Q: The target is the PTS lactose/cellobiose transporter subunit IIA from Lentilactobacillus: MDEEQITQVSMMMLTKSGNAKRELNQALDELSGDVIDGEQVIIHIQRAHELIIEAHKLQNTVIKNEPNVNYSMLLTHAQDTLMNVETIEFITKKLAKIEIHD

The starting binder is a nanobody, numbered sequentially: QVQLQESGGGLVQAGGSLRLSCAASGGNSVFGLMAWFRQAPGKAREFAAGISRVGGRTDYEDSVKGRFTISRDNAKNTMYLQMNSLKPEDTAVYYCAAALFLEGDDQNPLSQYEYWGKGTQVTVSS

Modelled complex:
């Protein structure tokens, strides 16, 4: 995979991760409201989850290459952003289970 | 408490059809993932079909692809399994299962399902 392809994958990963974070923020906004719409919380978290899966598939296209993949600051940033969004997803799911349970 | 209740099981001849239903009731019954598992006599409980709430993404165990169709009605919190061209090998107790969220991209792992029905017997005679 050449440098231009790595840049394209990195930008696509950042876009997917950014959109997932937006969905998670909307779920968290719903959870902080006076009346919680549990269906909307589930929908936002599920949308974020699908975007995170898509970002991982993009990351895997790079990782399948040899261990000698050239260093890229943009790819590193994209990977860090994805991991941060996964952490936000984990926490958001935990909060949702606390607030939505009977 | 959340409860899942299966219906539609029974005895049918090979080549026949059955439609299973799973209705969710009680508590907060909104689920991001629902699935059917089945357990044949002497065997482990196995994934048969699953469906996600967002995107409606379906997945099927290989031996049922093309014969079984999973669907859900989100307004009624009800999931269906249309089983056509039934074979004696399909004889099993069929369990409805649900989870708040899909973990990863694989619907198959039994451990992600938080809620389970009591099961309904499907018997396919030769």
């Amino acid at each position: 995979m050449d440098e231009e392809q790595i840049t394209q994958v990195s930008m696509m990963m950042l876009t997917k991760s950014g959109n997932a974070k937006r969905e998670l923020n909307q779920a968290l906004d719903e959870l902080s409201g006076d009346v919680i719409d549990g269906e909307q919380v589930i929908i936002h978290i599920q949308r974020a989850h699908e975007l995170i899966i898509e970002a991982h598939k993009l990351q895997n296209t790079v990782i399948k290459n040899e261990p000698n993949v050239n260093y890229s600051m943009l790819l590193t940033h994209a990977q860090d952003t994805l991991m941060n969004v996964e952490t936000i997803e984990f926490i958001t799911k935990k909060l949702a289970k606390i607030e939505i349970h009977d | 408490q959340v409860q899942l209740q299966e219906s539609g099981g029974g005895l049918v001849q090979a080549g026949g059809s059955l439609r299973l239903s799973c209705a969710a009731s009680g508590g907060n019954s909104v689920f991001g993932l629902m699935a059917w598992f089945r357990q044949a006599p002497g065997k482990a409980r196995e994934f048969a079909a699953g469906i996600s709430r967002v995107g409606g993404r379906t997945d099927y165990e290989d031996s049922v692809k093309g014969r079984f169709t999973i669907s859900r009605d989100n307004a009624k919190n009800t999931m269906y399994l249309q089983m056509n061209s039934l074979k004696p090998e399909d004889t099993a107790v069929y369990y409805c299962a649900a989870a708040l969220f899909l973990e990863g991209d694989d619907q198959n792992p039994l451990s992600q399902y938080e809620y389970w029905g009591k099961g309904t017997q499907v018997t396919v005679s030769s």

A: Every structure and outcome here is a computed prediction, not a measurement.

Q: What's the binding outcome of G32->A/L100->Y? The binder's G32, in CDR1, grazes the target's I42 and Q46, while L100, in CDR3, rests against I42 and K97.

A: A predicted improvement, so this design becomes the reference, the best so far. A32 packs against target Q46. Y100 leaves K97 but keeps I42, and hydrogen-bonds to D102 and, through its backbone, Q46. The added methyl and polar ring may both fit the surface more closely, though neither is tested alone.

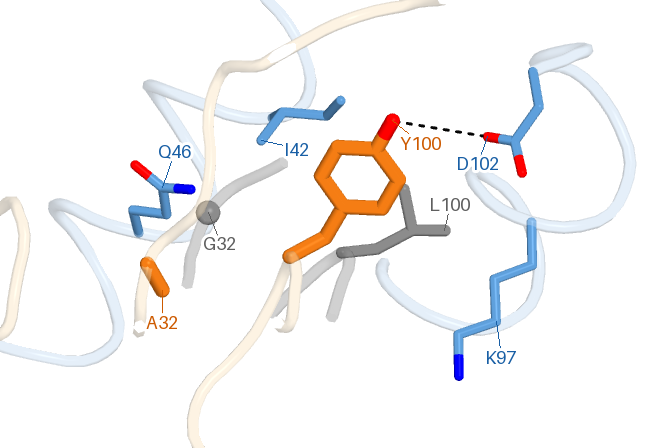
G32->A/L100->Y, with old side chains gray, new ones orange, and target I42, Q46, K97 and D102 blue. Only one of the repeated predictions is pictured each time, with dashes for its possible hydrogen bonds; the text counts only contacts that most of the models share.

Q: Suppose F101->L were introduced in CDR3, where the ring lies against target I42, I45, K93 and K97. What would happen to binding?

A: It would probably weaken. Leucine keeps only I45 and K93, and the binder's L102 loses a backbone hydrogen bond to target H49. The larger ring seems better at spanning the isoleucines and the lysines' nonpolar stems.

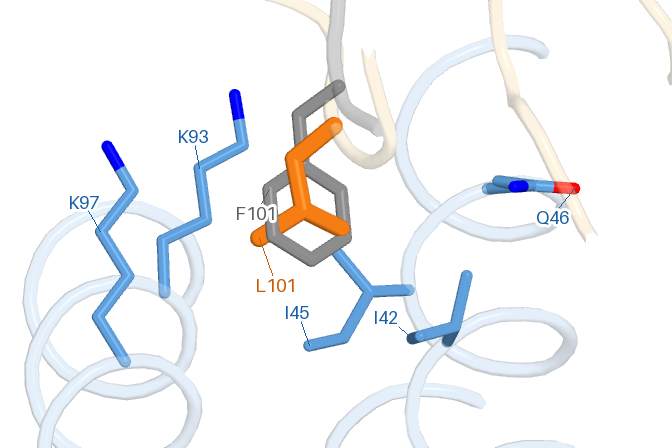
F101->L beside target I42, I45, K93 and K97.

Q: Evaluate R53->L/F101->P against the reference. R53, in CDR2, only brushes target I43 and Q46; F101 covers the same isoleucine and lysine patch.

A: It probably underperforms by a wide margin, and no reliable bound arrangement emerges. Proline removes the ring and constrains the backbone, which could disrupt CDR3, but the two edits can't be separated here.

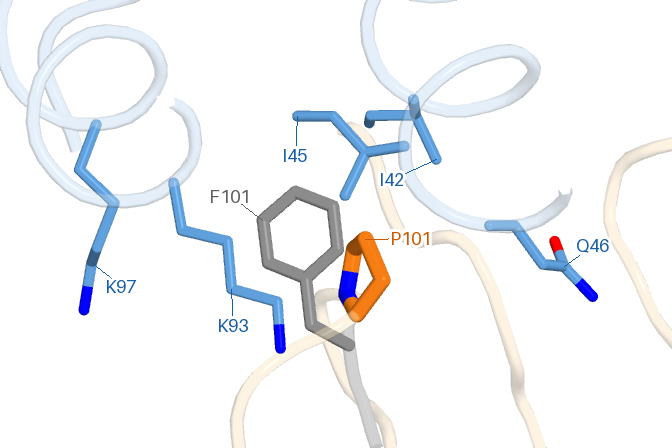
F101->P with target I42, I45, K93 and K97.

Q: Would S52->L be preferred over the reference? This CDR2 serine makes no consistent target contact.

A: Yes, it is predicted to bind better and becomes the reference. L52 only skims target Q46 and E50, but its neighbor R53 regains a salt bridge to target E39, and CDR1 contacts shift. The benefit may be indirect, through how the loops sit.

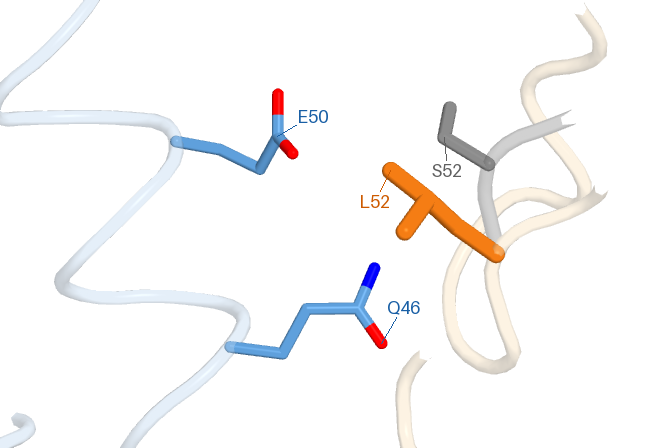
S52->L near target Q46 and E50.

Q: What's the outcome of V54->F/E103->H? V54, in CDR2, packs against target I43 and Q46, with a backbone hydrogen bond to Q46. E103, in CDR3, forms a salt bridge with target K93.

A: A predicted reduction in binding. F54 keeps valine's contacts, and H103 trades the salt bridge for a hydrogen bond and packing with K93. With so much retained, the contacts don't explain the drop.

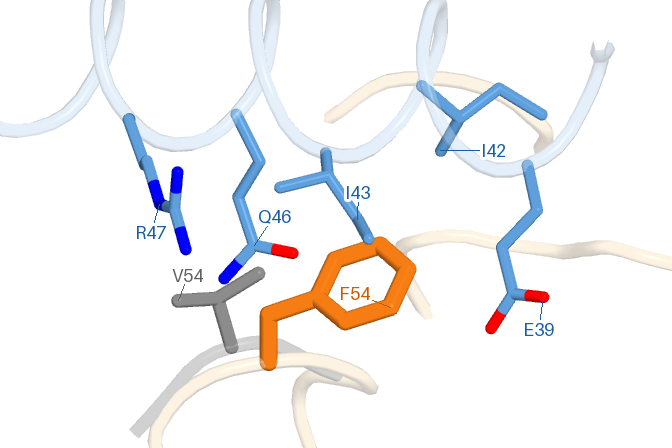
V54->F beside target I43 and Q46.

Q: Suppose E103->D alone shortened the acid that pairs with target K93. What would happen?

A: Probably little change at all, so the reference stays. Aspartate still makes the salt bridge, perhaps because the flexible lysine can adjust to its shorter reach.

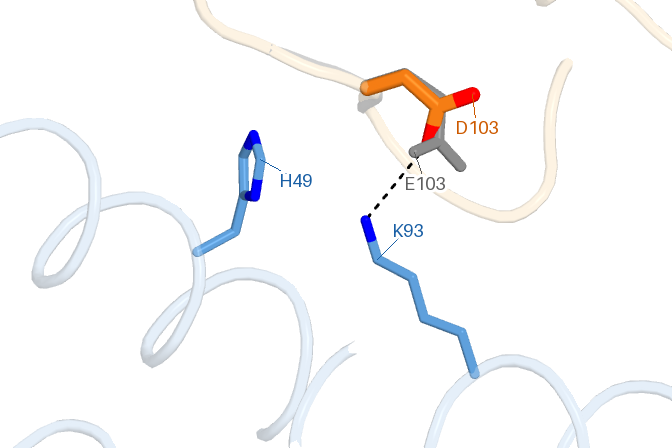
E103->D with target H49 and K93.

Q: How does V54->H/R57->P compare with the reference? V54 sits on target I43 and Q46, and R57 in CDR2 forms a salt bridge with target E50.

A: It probably falls far short. H54 hydrogen-bonds to target E39 but stops packing against Q46, as does the binder's A32, and P57 has no lasting contact. Losing the charge pair or stiffening the loop could each contribute.

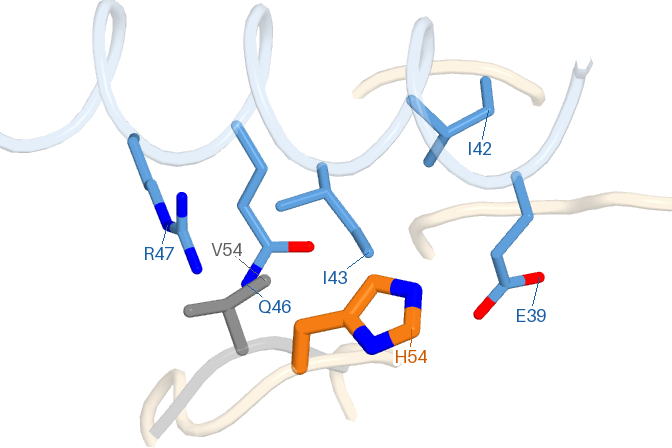
V54->H among target E39, I43 and Q46.

Q: Would A32->L/F101->L be preferred? A32 packs against target Q46, and F101 against I42, I45, K93 and K97.

A: No, the reference is expected to bind far better, and this design has no dependable pose. F101->L was already unfavorable in an earlier reference; leucine at 32 may add crowding where a methyl fits.

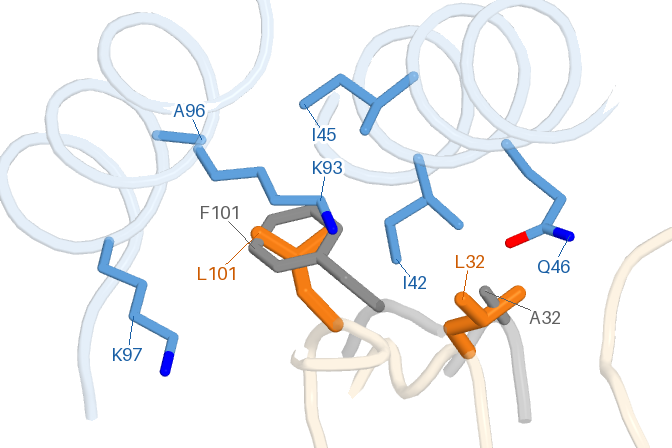
A32->L/F101->L with target I42, I45, Q46 and K93.

Q: What's the outcome of E114->W, which replaces a CDR3 salt bridge to target K97?

A: Weaker predicted binding. Tryptophan packs against target K97 and H101, and the binder's framework residue V2 gains a backbone hydrogen bond to target D102. These additions apparently don't repay the lost charge pair.

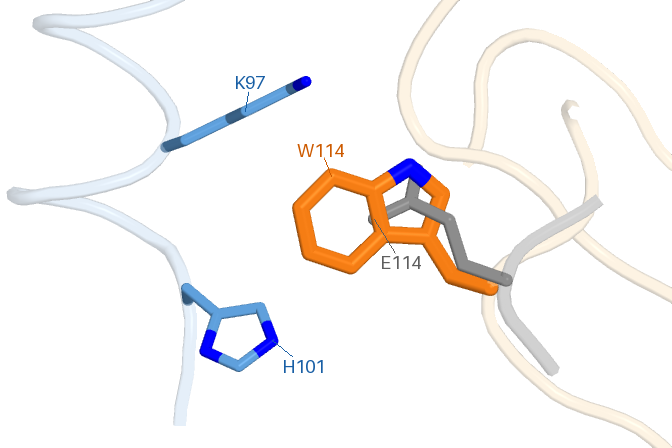
E114->W beside target K97 and H101.

Q: Suppose E114->R/Y115->F were introduced. E114 pairs with target K97, while its CDR3 neighbor Y115 has no regular contact. What would happen?

A: Binding would probably weaken. Both new residues engage target D102, R114 by a salt bridge and F115 by packing, and binder V2 and N28 gain backbone bonds to the target's tail. Still, a positive charge replaces the acid near K97, a plausible cost, though the lost hydroxyl could matter too.

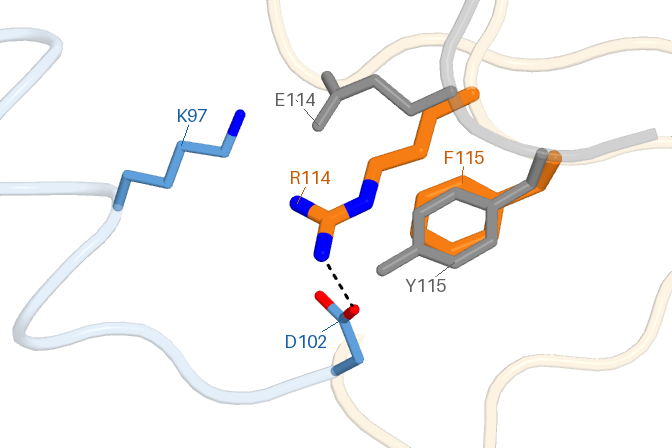
E114->R/Y115->F with target K97 and D102.

Q: Evaluate G27->F/L52->Y. G27, in CDR1, lightly touches target D102, and L52 skims Q46 and E50.

A: It probably does much worse than the reference. F27 packs against target H101 and Y52 against Q46, but the binder's R57 loses its salt bridge to E50. Tyrosine may displace that arginine, or CDR1 may need glycine's flexibility.

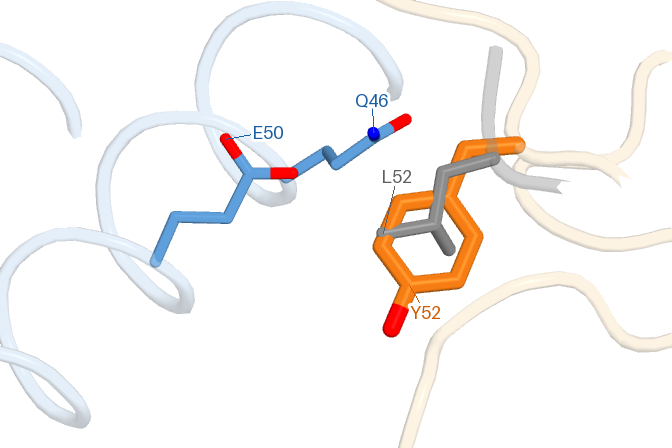
L52->Y near target Q46 and E50.

Q: Would V54->P/F101->Y be preferred? V54 holds target I43 and Q46, and F101 covers I42, I45, K93 and K97.

A: No, the predictions favor the reference. P54 adds packing with target R47 but loses the backbone bond to Q46. Y101 leaves K97 and hydrogen-bonds to the target's H101, while the E114 salt bridge to K97 disappears. Either lost polar link could outweigh the gains.

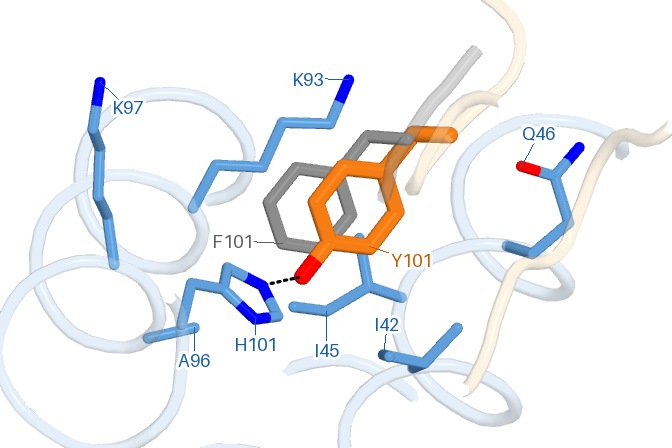
F101->Y among target I42, I45, K93, K97 and H101.

Q: What's the outcome of L52->G/E103->V? L52 is at the fringe of target Q46 and E50, and E103 pairs with K93.

A: A large predicted reduction, with no trustworthy pose to inspect. Glycine might loosen CDR2, and short, branched valine may be a poor partner for lysine, but neither explanation is isolated.

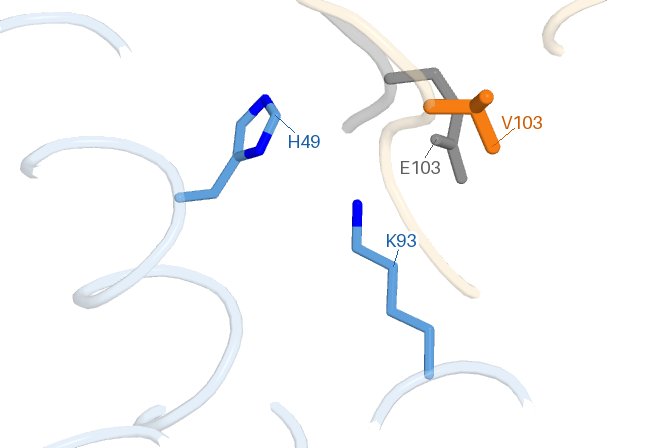
E103->V with target H49 and K93.

Q: Suppose L52->H/R57->I were introduced, where L52 brushes target Q46 and E50, and R57 pairs with E50. What would happen?

A: Binding would probably weaken sharply. H52 stays marginal, I57 hardly reaches E50, and the binder's A32 comes off Q46. Another design lacking the R57 salt bridge fares badly, suggesting that it helps, although other edits always accompany its loss.

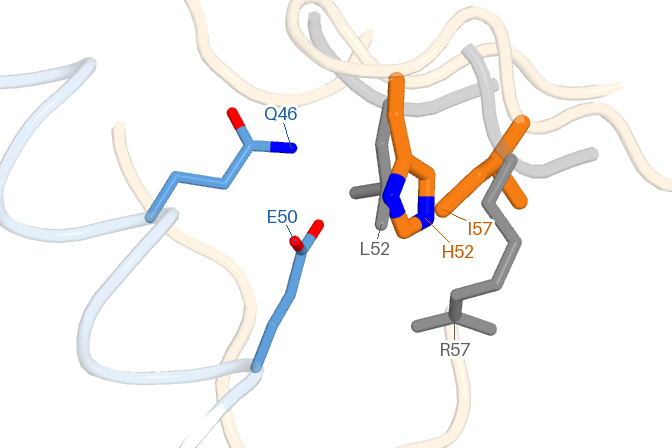
L52->H/R57->I near target Q46 and E50.

Q: How does G104->E compare with the reference? This CDR3 glycine's backbone hydrogen-bonds to target H49.

A: It probably underperforms badly. The bond is gone, and glutamate makes only slight contact with H49. Glycine may permit a backbone shape that the bond needs, and the nearby target acids E86 and E89 could repel the new charge.

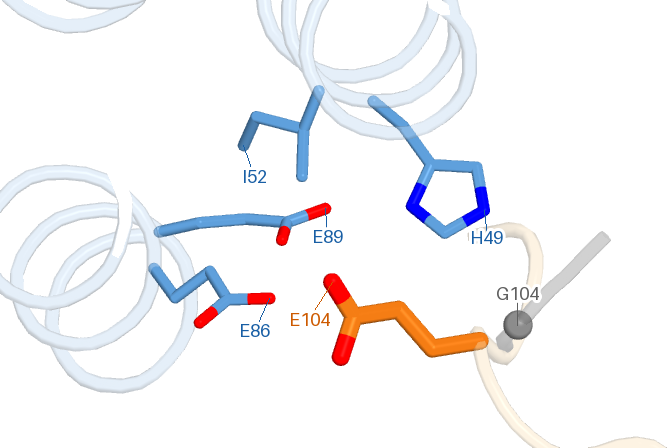
G104->E with target H49, I52, E86 and E89.

Q: Would V54->T be preferred, given valine's packing on target I43 and Q46 and its backbone bond to Q46?

A: No, the reference is predicted to bind better. Threonine only grazes I43, Q46 and R47, and the Q46 bond is lost, as is the one from binder L102 to target K93. Since the two side chains are similar in shape, this spot seems to prefer a methyl to a hydroxyl.

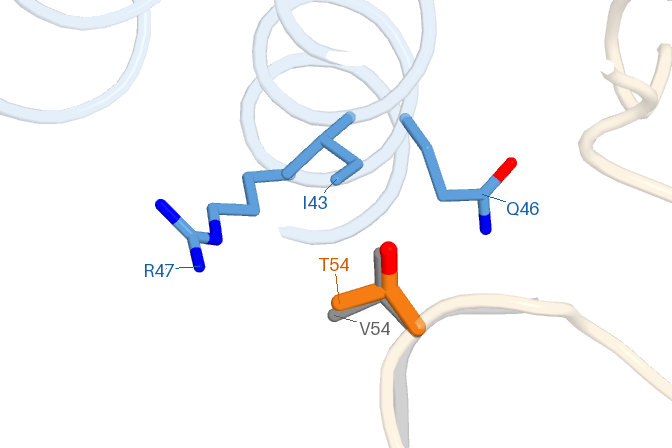
V54->T beside target I43, Q46 and R47.

Q: What's the outcome of R53->L/E103->Y? R53 packs and forms a salt bridge with target E39, and its backbone bonds to Q46. E103 pairs with K93.

A: A predicted improvement, making this the reference. L53 packs against target I43, and Y103 against K93. The binder's F101 trades I42 for A96, and L102 gains Q46 packing but loses its backbone bond to H49. Nonpolar contact may more than replace the two salt bridges, though the credit is shared. The result also points to proline as the likelier problem in R53->L/F101->P.

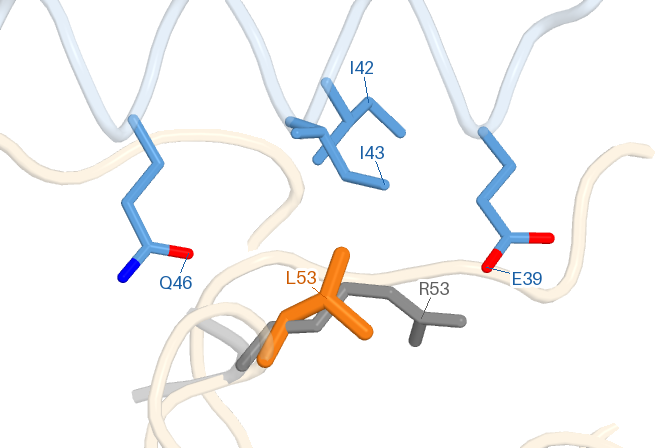
R53->L among target E39, I42, I43 and Q46.

Q: Suppose N28->G/A32->G were introduced in CDR1. N28 packs against target I100 and shares a backbone hydrogen bond with H101; A32 rests on Q46. What would happen?

A: Binding would probably weaken, so the reference stays. G28 only brushes I100, and G32 only brushes I42 and Q46. Two glycines remove packing surface and may leave the loop too mobile.

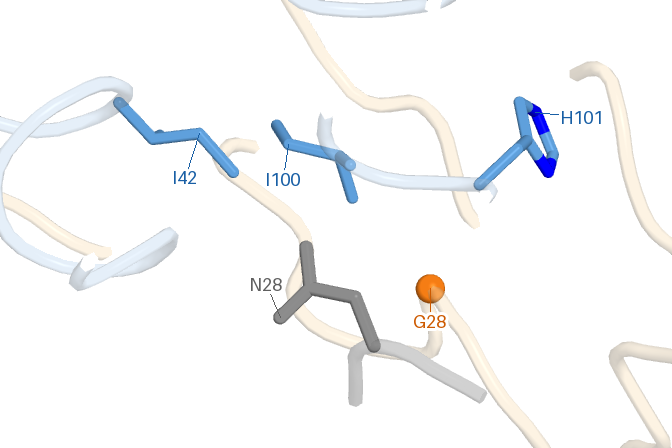
N28->G near target I42, I100 and H101.

Q: Which design is best overall?

A: The one carrying G32->A/S52->L/R53->L/L100->Y/E103->Y, predicted to bind far better than the start, with a confidently modelled interface: QVQLQESGGGLVQAGGSLRLSCAASGGNSVFALMAWFRQAPGKAREFAAGILLVGGRTDYEDSVKGRFTISRDNAKNTMYLQMNSLKPEDTAVYYCAAAYFLYGDDQNPLSQYEYWGKGTQVTVSS

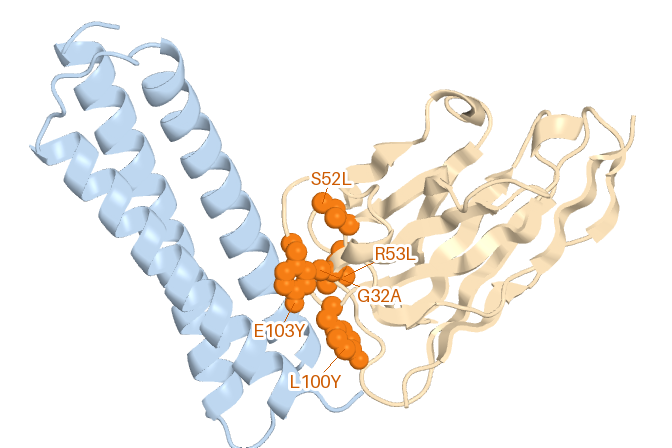
The final complex, with the target pale blue, the binder pale orange and side chains that differ from the start as orange spheres.

Q: What does this target want from a binder?

A: The predictions favor nonpolar packing along the target's helix around I42, I43, I45 and Q46. The binder supplies it with V30, a small A32, aliphatic L53 and V54, and the rings of Y100 and F101. Leucine at 52 seems to help indirectly.

Polar anchors surround that patch. The predictions favor an acid at binder position 114 for target K97, glycine at 104 for the backbone bond to H49, and possibly arginine at 57 near E50. Target K93 accepts either an acid at 103 or, alongside L53, a tyrosine. Binder V2, N28, Y100 and Y115 hold the target's tail from I100 to D102.

The predictions argue against shrinking F101, making position 54 polar, putting an acid at 104 or giving up the one at 114. Loop prolines and bulk at 32 also fare poorly, though only in combined edits. Extra contacts are no guarantee, since several designs gain them and are still predicted to bind more weakly.